# Nanobody variants against a Mycoplasmatota thioredoxin family protein

A cysteine, the first of the closely spaced pair typical of thioredoxins, marked the site examined on this thioredoxin family protein from Mycoplasmatota.

Target sequence: MSTKIKETTKSGIFPAITNDKQALVVFHQKNCGACIMLEPVLEKLVEKKDVVVYKVDIHNDMEYTREVGIQGTPTILVYEFGKLVNTLVGYRSLDQLLKAL

Starting nanobody (VHH): EVQLVESGGRLVRTGGSLRLSCAASGFTISDYDMGWFRQAPGKEREVVAGINSDGSLTWHADFVKGRFTISRDNAKNTVYLQMNSLKPEDTAVYYCAAWDMFYSSFDGGPIVYWGQGTQVTVSS

The predicted pose of the binder on its target:
């Protein structure tokens, strides 16, 4: 696991994310196949871009999951200096993620 | 009838090797990402490895990295798990699974099809 990919909850994201030029908040869950296949994509992403990835297991932070309105996984929130600028629902390839940043 | 049928599980000694097969019928695996899971007695089921639909991307859990290799043969409608350097901790029922390549909703659950499992037992 890259030091730029952090399994965490809401309290580990805010306010720290305000210092990140680009960040992803990735909601995932156990036994989610699309989530499993996203992991190697995220690892390649953080090697190519100066981006921090915060991963949230939806069952480890149900309050935050509900607050955001997550209806399935993976769901990827794209932040710039702590401001939400895009939401991606579902699996994305590396090329698709690079285009969305 | 849609089925995933695992085979190849057996008793092996520590340090041994084993190859599991998962044959699909009633659907074409080339349309799905595939994976292997395992469940030991009294433990939660855990993901072991995943492979995308054309085999160009694989993922392995840290506890099996360097020892297990997932592969697929879409022409044979079959997924494999090569298991090397087996340890007693690898003892479990191993399940093959297929899932939607894009998205898992809460309502539909994260996995589309599951196999019935094959027992792997690793003795000292």
């Amino acid at each position: 696991m890259s030091t730029k990919i952090k399994e965490t909850t809401k309290s580990g994201i805010f306010p720290a994310i305000t210092n990140d030029k680009q960040a992803l908040v990735v909601f995932h869950q156990k036994n989610c196949g699309a989530c499993i296949m996203l992991e190697p994509v995220l690892e390649k992403l953080v090697e190519k871009k100066d981006v921090v990835v915060y991963k949230v297991d939806i069952h480890n932070d149900m309050e935050y999951t509900r607050e955001v309105g997550i209806q399935g996984t993976p769901t990827i929130l794209v932040y710039e200096f702590g401001k939400l600028v895009n939401t991606l629902v579902g699996y994305r390839s590396l090329d698709q993620l690079l285009k969305a940043l | 009838e849609v089925q995933l049928v695992e085979s190849g599980g057996r008793l092996v000694r520590t340090g041994g090797s084993l190859r599991l097969s998962c044959a699909a019928s009633g659907f074409t695996i080339s349309d799905y990402d595939m994976g292997w899971f395992r469940q030991a007695p009294g433990k939660e089921r855990e993901v072991v490895a995943g492979i995308n639909s054309d085999g160009s991307l694989t993922w392995h859990a840290d506890f099996v990295k360097g020892r297990f290799t997932i592969s697929r043969d879409n022409a044979k409608n079959t997924v494999y798990l090569q298991m090397n350097s087996l340890k007693p901790e690898d003892t479990a029922v191993y399940y093959c699974a297929a899932w939607d390549m894009f998205y898992s909703s809460f309502d539909g659950g994260p996995i589309v099809y599951w196999g019935q499992g094959t027992q792997v037992t690793v003795s000292s």

All structures and effects on binding were computed, and none was measured. Each trial made one or more swaps in the reference, the best nanobody up to that point. Residues were numbered sequentially along each chain, without an antibody scheme, and belong to the binder unless assigned to the target.

## Trial 1. D100F

D100F replaced an acidic CDR3 residue with an aromatic one. The starting nanobody could not be placed reliably on the target, so its contacts were unknown. The variant came out behind in the prediction. Its placement was also uncertain, leaving no structural explanation.

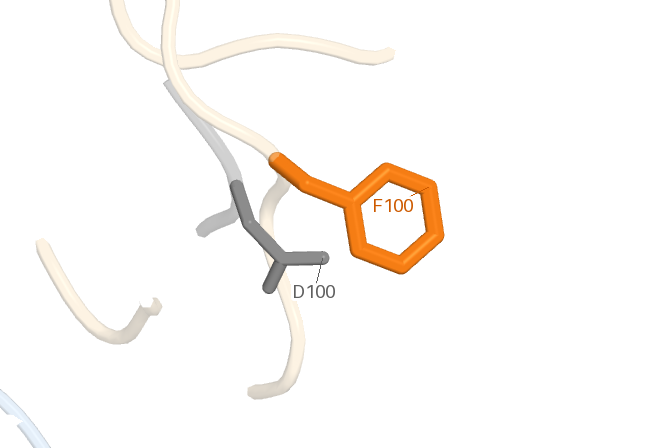
D100F with the old binder laid onto the new pose, old side chain gray and new orange; target residues, blue in close-ups, are too distant to appear. Here and below, any dashes link polar atoms that lie close in one sampled model; the text counts only contacts that most of the models share.

## Trial 2. W99F, M101I and P110G

W99F, M101I and P110G changed three CDR3 residues whose partners were unknown. The modelled interaction got weaker. No dependable pose emerged, and the effects of the smaller ring, branched side chain and freer backbone could not be separated.

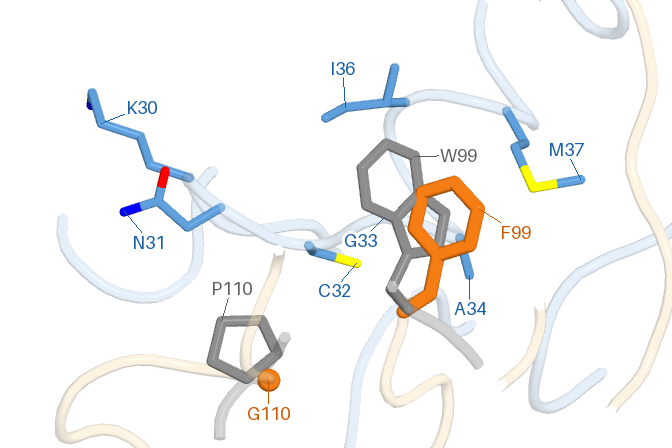
W99F and P110G, with target residues including N31, G33, I36 and M37.

## Trial 3. I51R

I51R put a charge at a CDR2 position with no assignable contacts. The swap was expected to reduce affinity, and the pose stayed unresolved. This position usually faces a nanobody's core, so arginine may have suited the fold poorly.

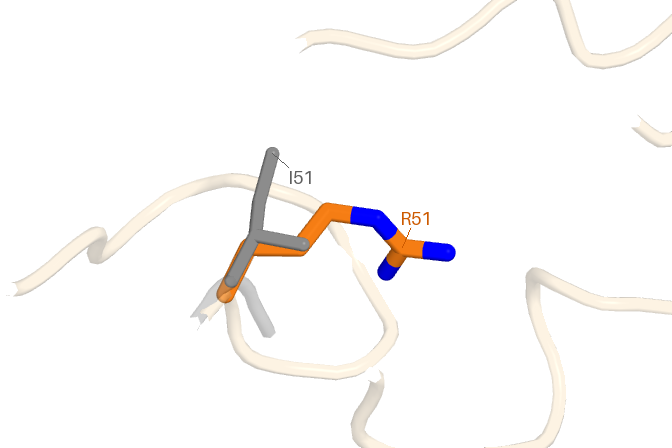
I51R with the old binder laid onto the new pose and no target residue near enough to draw.

## Trial 4. W99E, F102S and F106R

W99E, F102S and F106R exchanged three CDR3 aromatics, their contacts undefined, for polar or charged residues. The variant was predicted to bind more weakly and had no reliable placement. Loss of hydrophobic surface was a possible cause, though no single swap could be blamed.

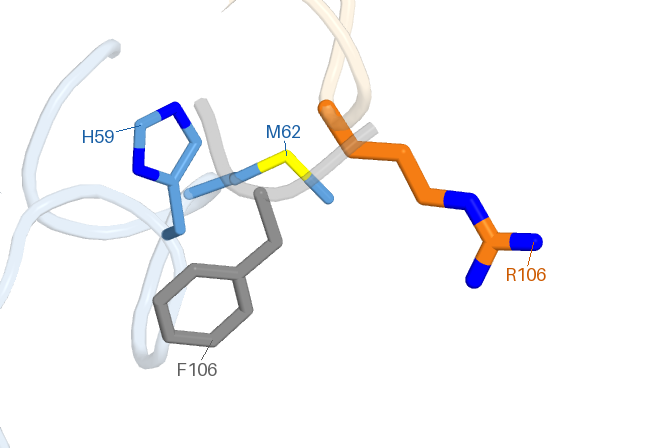
F106R beside target H59 and M62, with the old binder laid onto the new pose.

## Trial 5. Y103G

Y103G removed a CDR3 side chain whose partners were likewise unknown. It came out behind in the prediction, and the starting nanobody remained the reference. Without a trustworthy pose for either design, contacts could not explain the result.

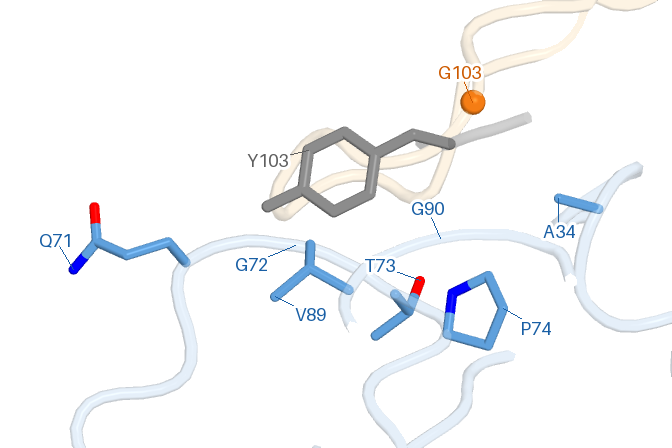
Y103G, with target residues including Q71, G72, V89 and G90.

## Trial 6. P110G

P110G alone replaced the CDR3 proline, which had no defined contacts. The variant was predicted to bind far more tightly and became the reference. The complex now had a credible pose, although G110 made no consistent target contact. Proline restricts the backbone and lacks an amide hydrogen, so glycine probably let the loop reach a better-fitting shape. The same swap had been present in trial 2, implying that W99F, M101I or both had cancelled its benefit.

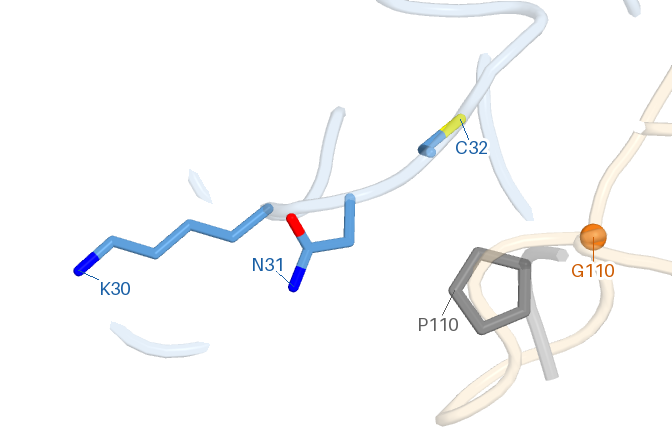
P110G near target K30, N31 and C32.

## Trial 7. I111L

I111L altered a CDR3 residue that only grazed target N31. The modelled interaction got much weaker, and the nanobody no longer had a well-defined placement. So light a contact did not explain the loss. Isoleucine's branch next to the backbone may have helped to shape the loop.

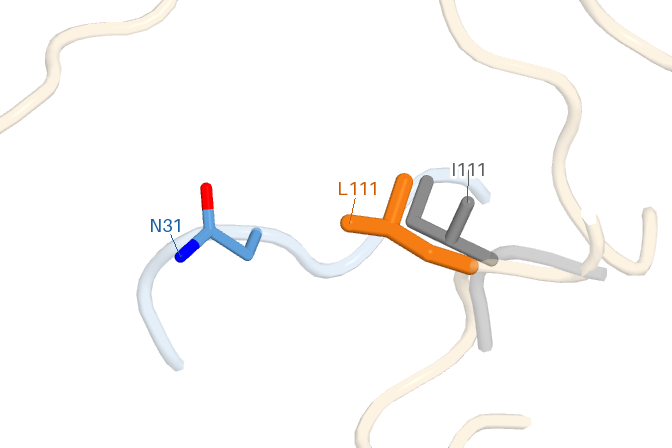
I111L beside target N31.

## Trial 8. S104Y

S104Y enlarged a CDR3 serine that lay against target C32 and shared a backbone hydrogen bond with target T73. The swap was expected to enhance affinity and was carried forward.

The tyrosine contacted target Q71, G72, T73, V89 and G90, with hydrogen bonds to target T75 and the G72 backbone. S105 took over the backbone bond to target T73, and the F106 backbone bonded to target Q29. Meanwhile, F102 lost its contacts with target G90 and Y91, and Y103 lost its bond to target G72. The broader packing and new bonds apparently outweighed these losses.

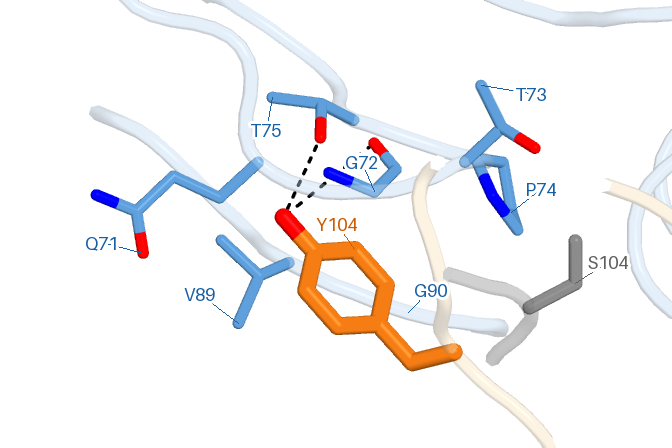
S104Y, with target residues including G72, T73, T75 and V89.

## Trial 9. G50E

G50E added an acidic side chain to a CDR2 glycine that just brushed target M37. The variant came out far behind in the prediction and could not be positioned reliably. Glutamate probably crowded this spot or buried a charge against a nonpolar surface.

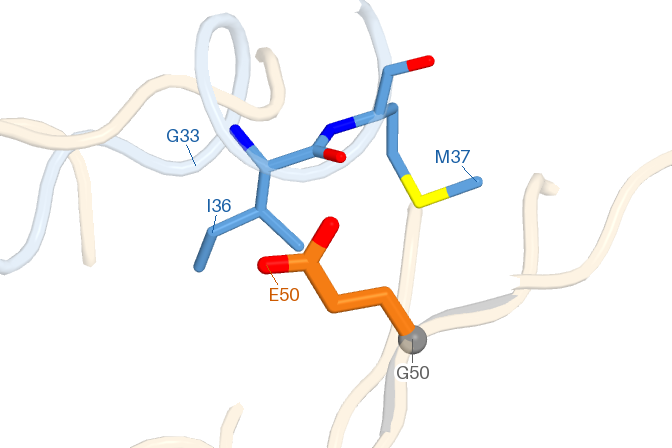
G50E laid onto the earlier design's pose, with target G33, I36 and M37.

## Trial 10. F102N, Y104A and F106L

F102N, Y104A and F106L removed three rings from CDR3. F102 had no persistent contact, while Y104 covered target Q71 to T73, V89 and G90. F106 rested on target I58, M62, T65 and Q71, and its backbone bonded to target Q29 and Q71. The modelled interaction got stronger, and all three swaps entered the reference.

N102 lay against target Y91 and paired with its backbone. A104 recovered the backbone bond to target T73 from S105, and L106 fitted against target I58, I70, Q71 and G72. W99 lost contact with target I36. Smaller side chains may have let the loop's backbone follow the target more closely, but no swap could be credited individually.

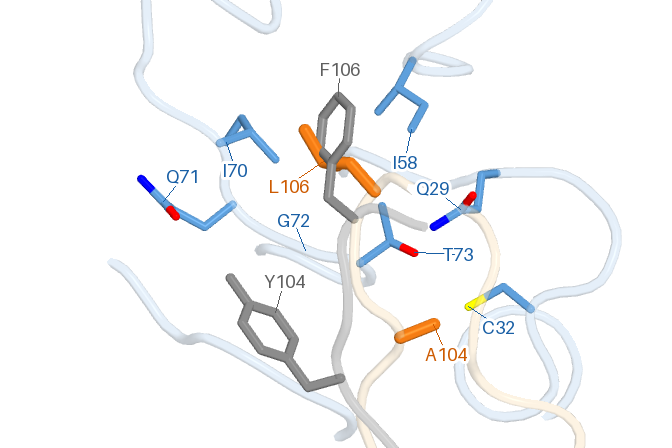
F106L and Y104A, with target residues including C32, I58, I70 and T73.

## Trial 11. N52H, L57I and Y103W

N52H and L57I in CDR2 were combined with Y103W in CDR3. N52 lightly touched target M37, and L57 sat on target M37 and P40. Y103 contacted target G72, V89 and G90 and hydrogen-bonded to the target backbone at Q71 and G72. The variant was predicted to bind much more weakly.

H52 still only skimmed target M37, and I57 lost target P40. W103 met target Q71, G72 and V89 but made neither hydrogen bond. Packing of F37 on target I36 and of N102 on target Y91 also disappeared. Replacing the phenol with a bulkier ring may have contributed, although that swap was not isolated.

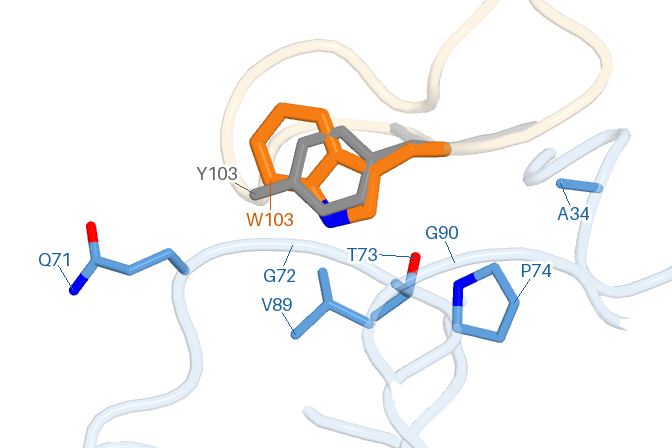
Y103W, with target residues including Q71, G72, P74 and V89.

## Trial 12. L57I

L57I alone changed the leucine resting on target M37 and P40. It was expected to reduce affinity. Isoleucine kept both partners, so the contacts offered no clear explanation, though leucine's shape may have matched this helix better. The setback was smaller than in trial 11, suggesting that one or both of the other swaps had added to that loss.

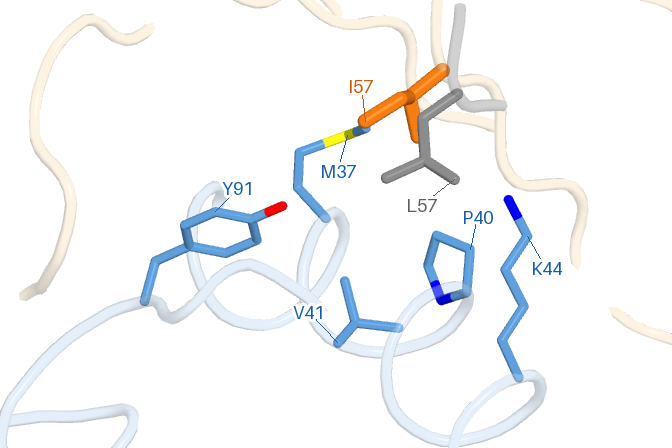
L57I with target M37, P40, V41, K44 and Y91.

## Trial 13. W59M

W59M replaced a CDR2 tryptophan that lay across target I36, E39 and P40. The variant came out ahead in the prediction and became the reference. Methionine retained target I36 and P40 while giving up E39. A slimmer, flexible side chain may have adapted better to the nonpolar part of the helix.

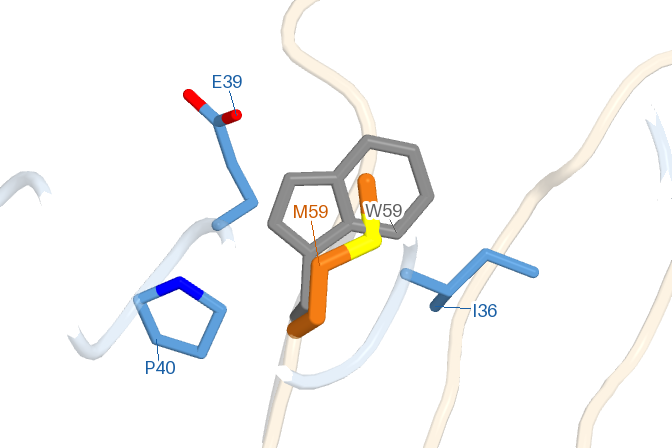
W59M with target I36, E39 and P40.

## Trial 14. W99Q, M101Y and L106P

W99Q, M101Y and L106P all fell in CDR3. W99 contacted target G33 and M37 and bonded to the G33 backbone, whereas M101 scarcely reached target A34. L106 sat among target I58, I70, Q71 and G72, sharing a backbone bond with Q71.

The modelled interaction got far weaker, and no dependable pose remained. Glutamine lacks tryptophan's broad packing surface, and proline cannot donate a backbone hydrogen bond. Either could have mattered, and a contribution from M101Y was not excluded.

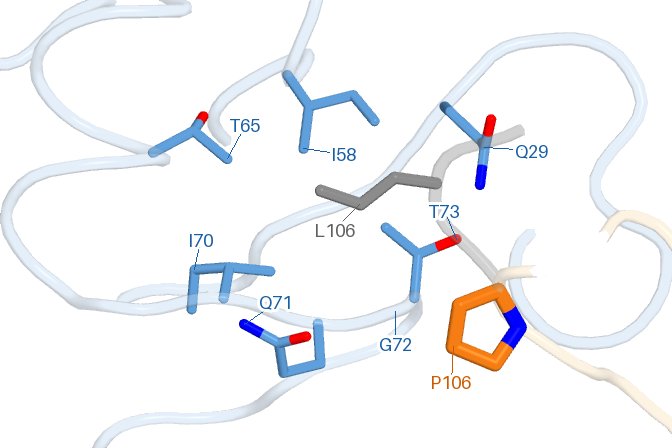
L106P laid onto the earlier design's pose, with target residues including Q29, I58, I70 and Q71.

## Trial 15. V112K

V112K placed a charge at a CDR3 position with no lasting target contact. The variant was predicted to bind more tightly, and the swap was kept. Lysine made no lasting contact either, but D33 in CDR1 now met target M37, and G110 formed a backbone hydrogen bond with target G33. The effect was probably indirect, through a shift in the loop.

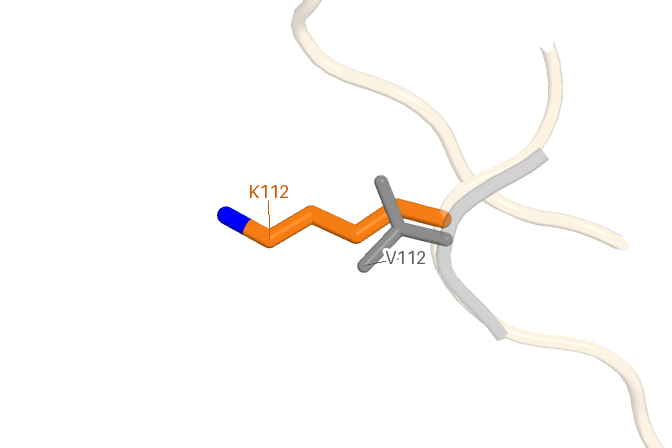
V112K, with no target residue near enough to draw.

## Trial 16. L57E, Y103F and S105G

L57E, Y103F and S105G changed three interface residues. L57 touched target M37 and P40, Y103 lay on target G72 and V89 and bonded to the G72 backbone, and the S105 backbone bonded to target Q29. The variant came out behind in the prediction.

E57 traded its nonpolar contacts for a salt bridge with target K44. F103 contacted target G72, V89 and G90 without the hydrogen bond, and G105 kept its bond. The G108 and G109 backbones gained bonds to target Q29 and G33, respectively. However, D33 lost target M37, A104 lost target C32, and L106 lost its backbone bond to target Q71. The new polar contacts seemingly did not repay these losses, but each swap's share was unknown.

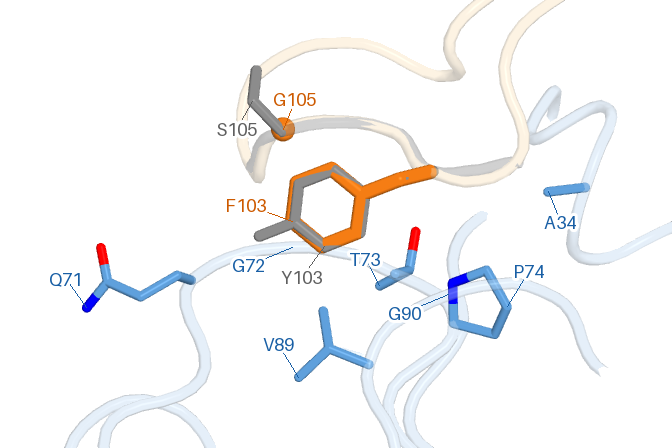
Y103F and S105G, with target residues including G72, T73, V89 and G90.

## The best design and what the predictions favored

The best design came from trial 15 and carried W59M, F102N, S104A, F106L, P110G and V112K relative to the start. It was predicted to bind far more tightly than the starting nanobody, with a confidently modelled interface.

Final nanobody: EVQLVESGGRLVRTGGSLRLSCAASGFTISDYDMGWFRQAPGKEREVVAGINSDGSLTMHADFVKGRFTISRDNAKNTVYLQMNSLKPEDTAVYYCAAWDMNYASLDGGGIKYWGQGTQVTVSS

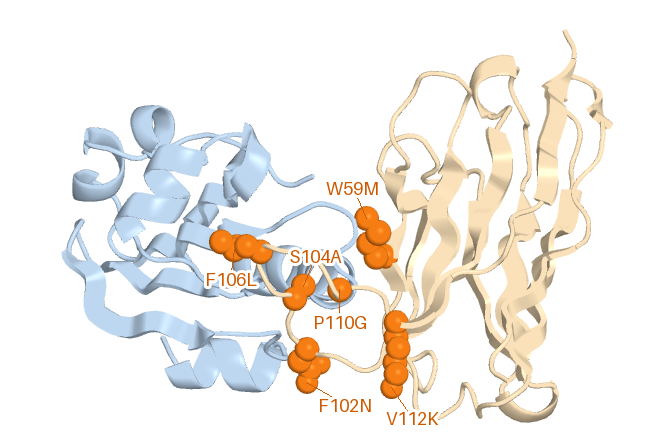
The final complex, with the target pale blue, the binder pale orange and side chains that differ from the start as orange spheres.

The predictions favored nonpolar cover for the target helix bearing I36, M37 and P40. Framework F37 and V47, leucine at 57, methionine at 59 and tryptophan at 99 supplied most of it. Nearby, I111 and framework W114 rested on target N31.

They also favored a CDR3 whose backbone could hydrogen-bond to the target. N102, A104, L106 and G110 paired with the backbones of target Y91, T73, Q71 and G33, respectively, and S105 bonded to target Q29. This arrangement had compact side chains at 102 and 104 and a leucine at 106 facing target I58 and I70, preferences supported only as a set. Tyrosine at 103 offered both a ring for packing and a hydroxyl for target G72. Glycine at 110 and lysine at 112 appeared to help through loop shape.

Single swaps argued against proline at 110, glutamate at 50 and even the conservative L57I and I111L. D100F, I51R and Y103G were disfavored too, but only in the poorly placed starting design. Every combination that replaced W99 or Y103 also fell behind in the prediction, which favored keeping both.